The target was a bacterial dienelactone hydrolase domain-containing protein.

Target sequence: MHTQYLDYTDGDVTCHAYVAHEDTRGARRPCVLISHSWAGQSDAERAKAEEFARMGYVGIAIDVYGKGIRGSHSTDNSALMAPFMADRAMLRRRMLAAVETARALPMVDPGRIAAIGFCFGGLCVLDLARSGTTDVKGVVSIHGLFGPPRLGEQAPIAAKVLLLHGWDDPMAPPQDVLSISQELTAAKADWQLHAYGHAMHAFTHAGAAAPERGLLYNAGAARRAWTATRNFLEEVFA

Starting nanobody, numbered sequentially along the chain: DVQLQESGGGLVQAGGSLRLSCAASGSNGIFFSMGWWRQAPGKEREFVARIGFFGRIKLADSVKGRFTISIDSAENTLALQMNRLKPEDTAVYYCFALGDHEYWGQGTQVTVSS

In silico complex, binder last:
Amino acid sequence: MHTQYLDYTDGDVTCHAYVAHEDTRGARRPCVLISHSWAGQSDAERAKAEEFARMGYVGIAIDVYGKGIRGSHSTDNSALMAPFMADRAMLRRRMLAAVETARALPMVDPGRIAAIGFCFGGLCVLDLARSGTTDVKGVVSIHGLFGPPRLGEQAPIAAKVLLLHGWDDPMAPPQDVLSISQELTAAKADWQLHAYGHAMHAFTHAGAAAPERGLLYNAGAARRAWTATRNFLEEVFA
Amino acid sequence: DVQLQESGGGLVQAGGSLRLSCAASGSNGIFFSMGWWRQAPGKEREFVARIGFFGRIKLADSVKGRFTISIDSAENTLALQMNRLKPEDTAVYYCFALGDHEYWGQGTQVTVSS
């Protein structure tokens, strides 16, 4: 397995990605971008990139916050995330910069790129799809937020969209689930929603243990979400 | 749309106390964090207090030991208890919530007389 860190830019901001792939023997491979939670790029996203590498993809743990800007899963990362929630246009540009970087890599097939994201990263990949880009074949939002970016008229969404949702997630209540479904329909997206009963926010994160705050790991829902993700990636890369 | 409404501002003598409240409407979900910022005349808006999604609290150094931030789960409201108020605490106090966007209240005036 080949692994490396890769710096890329969005305007004046340097971002620090982690790239993993097997020996391609000169062949270009499908690529999966992994957008981190509010904690920033961590060992979890880098390990997921390596899992995609073992599946024959190029796995890239991207960096939304910028090089050296990291929180942790045990801290309040609001100050790191807030600038992106205040400026969804900046978030869109940051995500598009990661896609352009991936398209330029010699081992990546630029016609077969997908993105997945967890929590905050789920919103990030939704915003990537909302940009109308044709450079991404599909996005998977995993226990993510759904709120629209409010950037004017919505372009048709070309990427296929998979939403993996914990039904008891207080960060995305049932009204938000209805709203995102209506939004994606109006945007002409090919979309799917999988709702997992009794699952809360962060249900794929093994360290999530604050049910009184609506965060709880759910091993069954996590297994189902991963199976759905693998099947979706096979579909969008076919 | 989310709307934040502050209440509880007013005029108080130095050494006194006030309790601010902030009610959120237009959302059935919870926020990543909620808090208070303030702006004195001729100054930039400054951080006062925050309570995060995991219940972690941060207070500005200038208010530690005097102010307490809390969420009233029965009323689903954010509160700021301000004790031992000083004239330099005079400002418009804004409620803030972080969700899919940044949300700000209209502000409530707190005036501390000597």

All structures and binding effects described here were predicted, and none were measured.

Phe53Ile, in CDR2, was expected to enhance affinity over the starting nanobody. The phenylalanine had rested against target Met171, Arg213 and Leu215. Isoleucine kept the Met171 and Leu215 contacts, reached target Trp38 and formed a hydrogen bond from its backbone to Arg213. The smaller hydrophobic side chain probably let the loop settle more snugly, and this became the working design.

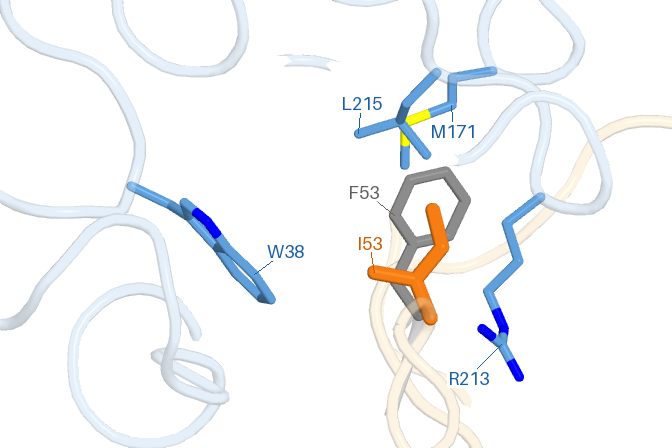
Phe53Ile, with the old side chain in gray, the new one in orange, and target Trp38, Met171, Arg213 and Leu215 in blue. Dashes in these pictures mark polar contacts in a single prediction; some don't hold up in repeat predictions, and the text doesn't count them.

Ile30Arg, in CDR1, left predicted affinity essentially unchanged. Both residues lay against target Pro170 and made a backbone-to-backbone hydrogen bond with it, an interaction that needs no particular side chain. Ile30 stayed.

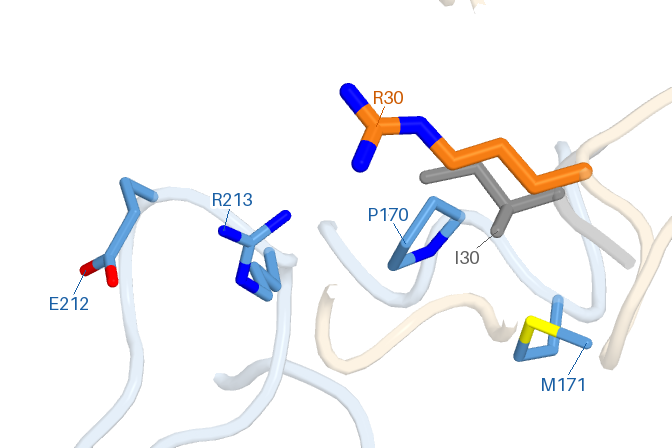
Ile30Arg beside target Pro170, Met171, Glu212 and Arg213.

Gly52His/Gly55Tyr/His101Gln was expected to reduce affinity sharply and was dropped. The glycines had only grazed target Asp76 and Arg213, respectively, while binder His101 had hydrogen-bonded to the backbone of target Pro148 and lain against Pro149 and Arg150. This design could not be placed reliably on the target, so crowding by the two new CDR2 rings was only a possible explanation.

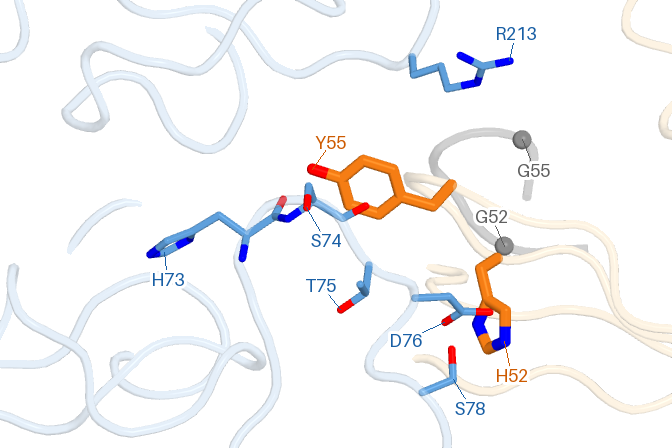
Gly52His and Gly55Tyr laid onto the earlier design's pose, near target His73 to Asp76, Ser78 and Arg213.

With Glu102Leu, in CDR3, affinity was expected to be greatly enhanced. Both side chains touched Ala86 on a target helix, but leucine presumably suited that nonpolar spot better than a carboxylate, which is costly to pull out of water. Elsewhere, binder Arg50 gained contact with target Ser78, and binder Ile53 lost target Trp38. The mutation joined the working design.

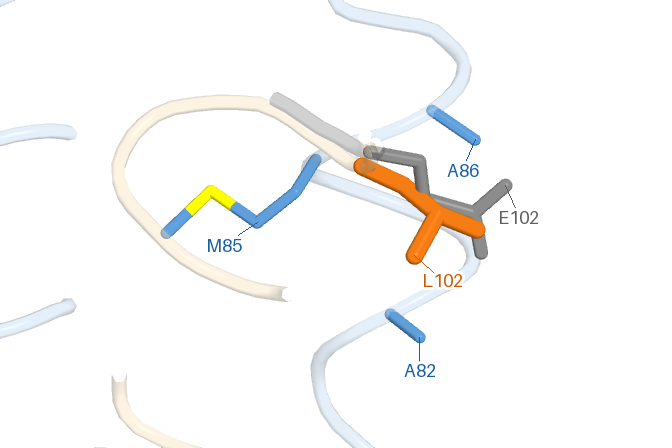
Glu102Leu with target Ala82, Met85 and Ala86.

Asn28Leu/Phe32Met/Leu102Ile was expected to reduce affinity substantially. Binder Phe32 had nestled among target Trp38, Met81, Cys119, Leu145 and Met171, and methionine failed to hold Cys119 and Leu145. Leu28 found no stable partner where asparagine had made glancing contact, and binder Ile30 lost its hydrogen bond to target Pro170. Ile102 actually touched more of the target helix, adding Ala82 and Met85. Poorer filling of the hydrophobic pocket was a plausible cause, though not an isolated one, and the design was discarded.

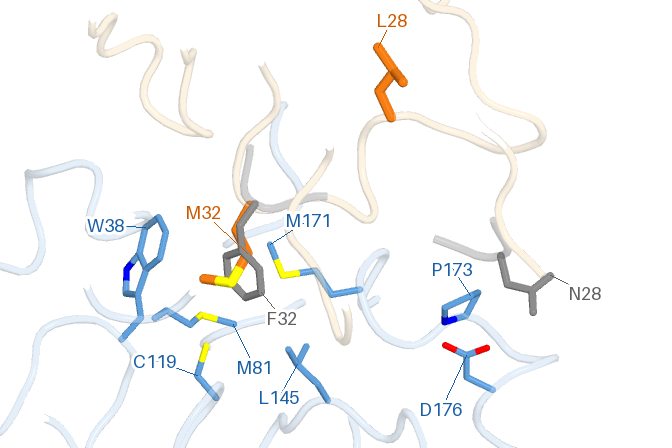
Phe32Met and Asn28Leu with target Trp38, Met81, Cys119, Leu145, Met171, Pro173 and Asp176.

Leu98Gly was expected to reduce affinity severely. The leucine had spanned target Ser78, Met81, Ala82 and Met85, and without it no dependable binding arrangement emerged. Glycine offered no side chain to cover this largely hydrophobic helix face and may also have loosened CDR3. Leu98 was retained.

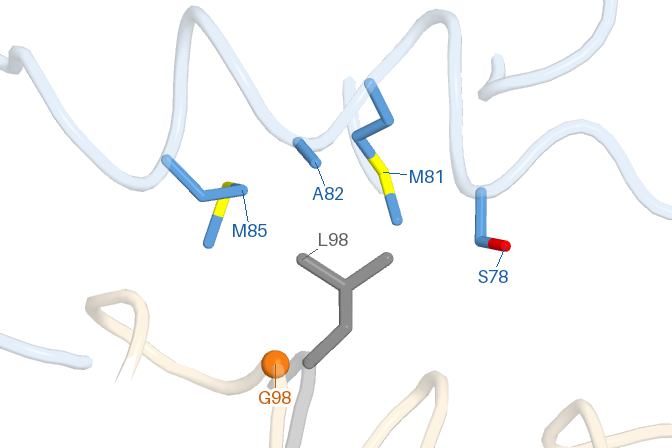
Leu98Gly facing target Ser78, Met81, Ala82 and Met85.

For Ile53Glu/Arg56Gln/Leu102Ile, a large reduction in affinity was expected. Glu53 kept the backbone hydrogen bond to target Arg213 but traded Met171 for Trp38, placing a charge in greasy surroundings, which was a likely liability. Gln56 met target Thr75 and Asp76, Ile102 added target Ala82, and binder Asp100 ended up near the similarly charged target Asp176. None of these mutations was kept.

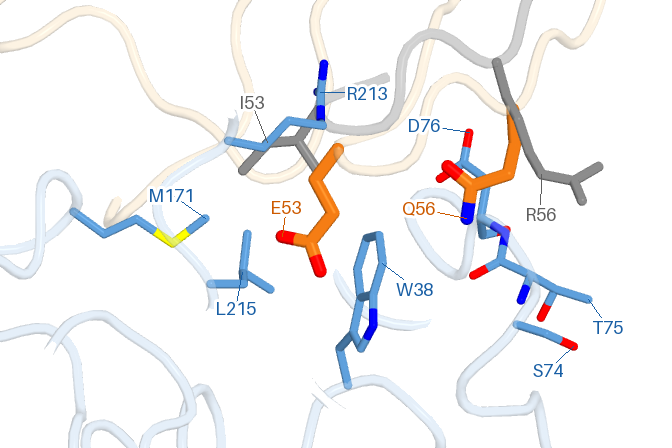
Ile53Glu and Arg56Gln with target Trp38, Ser74 to Asp76, Met171, Arg213 and Leu215.

His101Trp made no appreciable difference to expected affinity. Tryptophan preserved the hydrogen bond to the backbone of target Pro148 and the contacts with Pro149 and Arg150, and it also reached Arg88. Any benefit may have been offset by binder Asp100 approaching target Asp176. The working design kept its histidine.

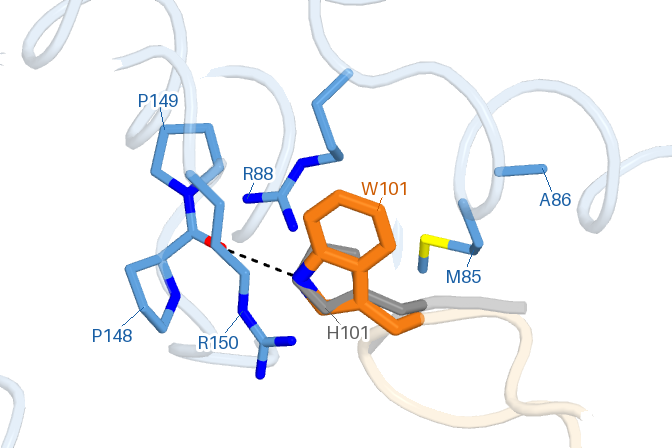
His101Trp near target Arg88, Pro148, Pro149 and Arg150.

Phe54Arg/Gly55Arg/Asp100Gly was expected to reduce affinity and was set aside. Arg54 gave up the phenylalanine's packing against target Ala210 and Leu215, Arg55 made no lasting contact, and Gly100 lost the backbone hydrogen bond to target Arg88. Binder Ile30 and Ile53 lost their backbone hydrogen bonds too, although His101 gained a bond to target Asp176. Extra positive charge near target Arg213 or a more flexible CDR3 could each have contributed.

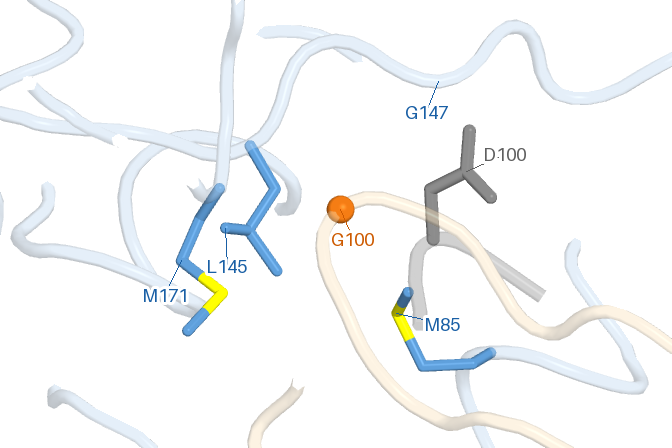
Asp100Gly with target Met85, Leu145, Gly147 and Met171.

After Asp100Ser, predicted affinity stayed about level. Serine retained the backbone hydrogen bond to target Arg88 and replaced packing against target Gly147 with a hydrogen bond to its backbone. The negative charge therefore seemed dispensable, but the working design was left as it stood.

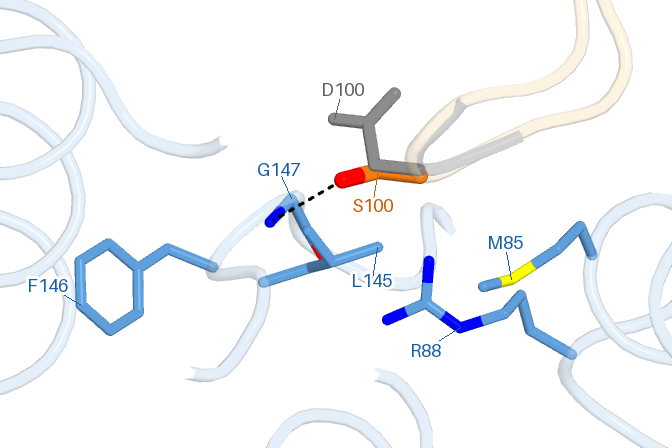
Asp100Ser with target Met85, Arg88 and Leu145 to Gly147.

Phe54Leu/Asp100Asn/His101Tyr was expected to enhance affinity. Asn100 kept the bond to target Arg88 and added one to the Gly147 backbone, while removing a negative charge from the vicinity of target Asp176. Tyr101 lay along target Gly147, Pro148 and Arg150, kept the Pro148 hydrogen bond and made a new one to Arg150. Leu54 lost target Ala210 and Leu215 and merely brushed His73. The contacts suggested that the gain came from CDR3, but the mutations were not tested separately, and all three were carried forward.

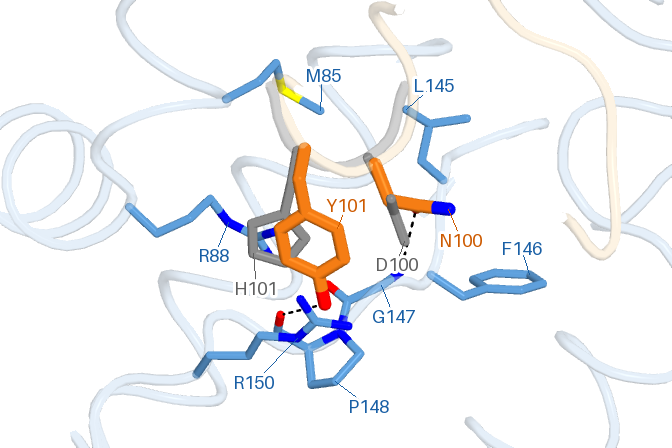
His101Tyr and Asp100Asn with target Arg88, Gly147, Pro148 and Arg150.

Gly29Leu/Ile30Arg/Gly55Leu was expected to reduce affinity by a wide margin. Gly29 had sat lightly beside target Pro170 and Pro173, whereas leucine held no consistent contact. Arg30 and Leu55 both reached target Arg213, but the backbone bond from position 30 to Pro170 disappeared. Binder Phe32 lost target Trp38 and Met81, binder Asn28 lost a hydrogen bond to target Asp176, and binder Phe31 moved onto Pro170 and Arg213. CDR1 appeared to have shifted out of its seat, and the design was not kept.

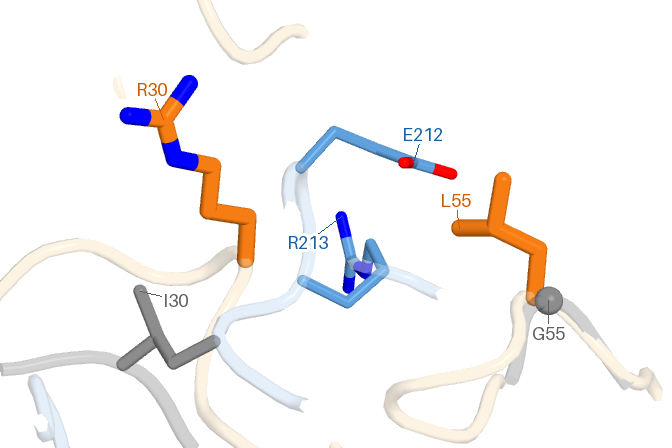
Ile30Arg and Gly55Leu near target Glu212 and Arg213, with the old binder laid onto the new pose.

Ile30Arg/Gly55Leu/Arg56Thr was expected to enhance affinity and became the working design. Here Arg30 kept the bond to target Pro170 and also hydrogen-bonded to the backbones of target Glu212 and Arg213, despite the latter's positive charge. Leu55 leaned on Arg213, where glycine had made no regular contact. Thr56 gave up the arginine's contacts with target Ser74 and Thr75, and binder Asn28 again lost its bond to target Asp176.

Because the preceding design shared two of these mutations, Gly29Leu was the likely source of its trouble, perhaps because the loop needed glycine's backbone freedom. A contribution from Arg56Thr could not be excluded, however, and Ile30Arg alone had been neutral in an earlier background.

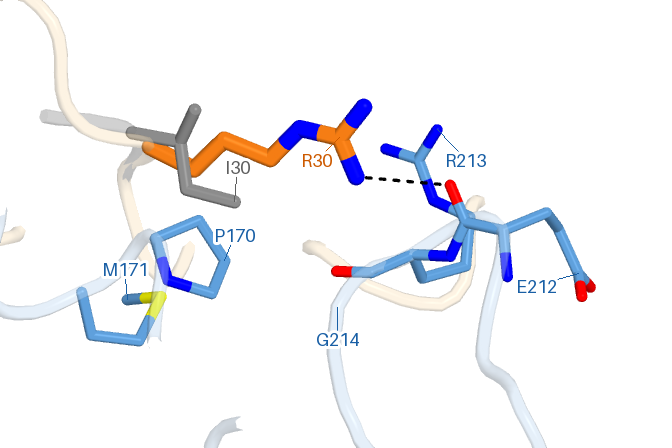
Ile30Arg with target Pro170, Met171 and Glu212 to Gly214.

Asn100Ser was expected to leave affinity much as it was. Serine preserved the hydrogen bonds to target Arg88 and Gly147 but lacked the asparagine's packing against Gly147 and its bond to target Asp176, suggesting that those extras mattered little. Asn100 remained.

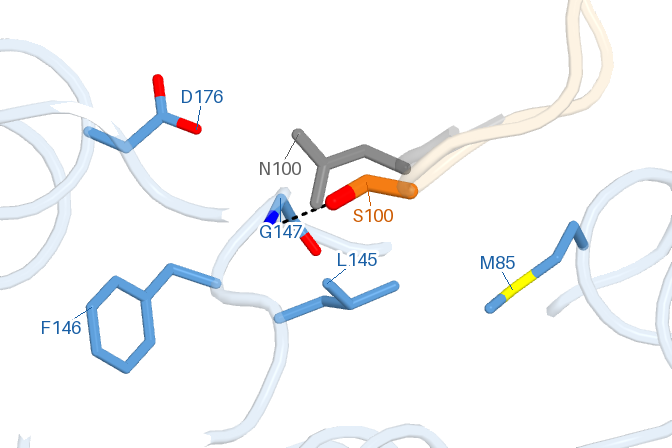
Asn100Ser with target Met85, Leu145 to Gly147 and Asp176.

The best design overall carried Ile30Arg/Phe53Ile/Phe54Leu/Gly55Leu/Arg56Thr/Asp100Asn/His101Tyr/Glu102Leu. Together these mutations were expected to enhance affinity greatly over the start, and the interface was modelled with confidence.

Its sequence: DVQLQESGGGLVQAGGSLRLSCAASGSNGRFFSMGWWRQAPGKEREFVARIGILLTIKLADSVKGRFTISIDSAENTLALQMNRLKPEDTAVYYCFALGNYLYWGQGTQVTVSS

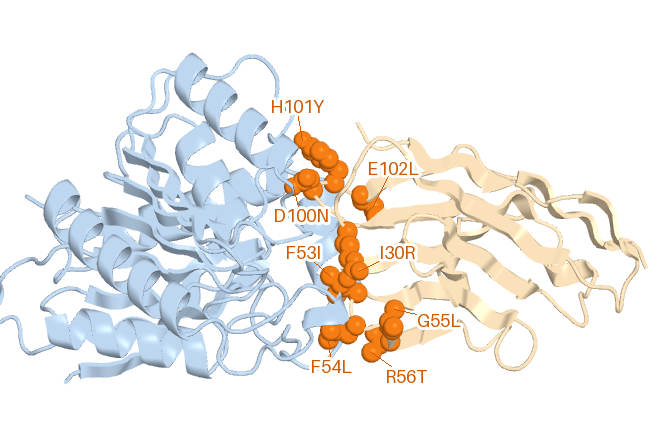
The whole final complex, with the target in pale blue, the binder in pale orange and the side chains that differ from the start as orange spheres.

Against this target, the predictions favored a hydrophobic core in the interface. Binder Phe32 filled the pocket lined by target Trp38, Met81, Cys119, Leu145 and Met171, a compact isoleucine at binder position 53 sat beside Met171 and Leu215, and leucines at 98 and 102 covered the target helix from Ser78 to Ala86. Single mutations supported the choices at 53, 98 and 102, while the case for Phe32 rested on combined changes.

Around that core, the favored designs kept backbone hydrogen bonds from binder positions 30, 53 and 100 to target Pro170, Arg213 and Arg88, respectively. Position 100 accepted small polar side chains, and 101 suited an aromatic ring able to hydrogen-bond. Binder Arg30 and Leu55, introduced with Thr56, engaged the target around Arg213. Salt bridges from binder Asp1 and Arg50 to target Arg150 and Asp76 were present at both start and finish, but were never tested.

The predictions argued most directly against stripping the side chain from binder position 98 or leaving glutamate at 102. With less certainty, since these came in combinations, they also disfavored bulky replacements for Gly29 and Gly52, methionine at 32, charged residues at 53 to 55, and glycine at 100.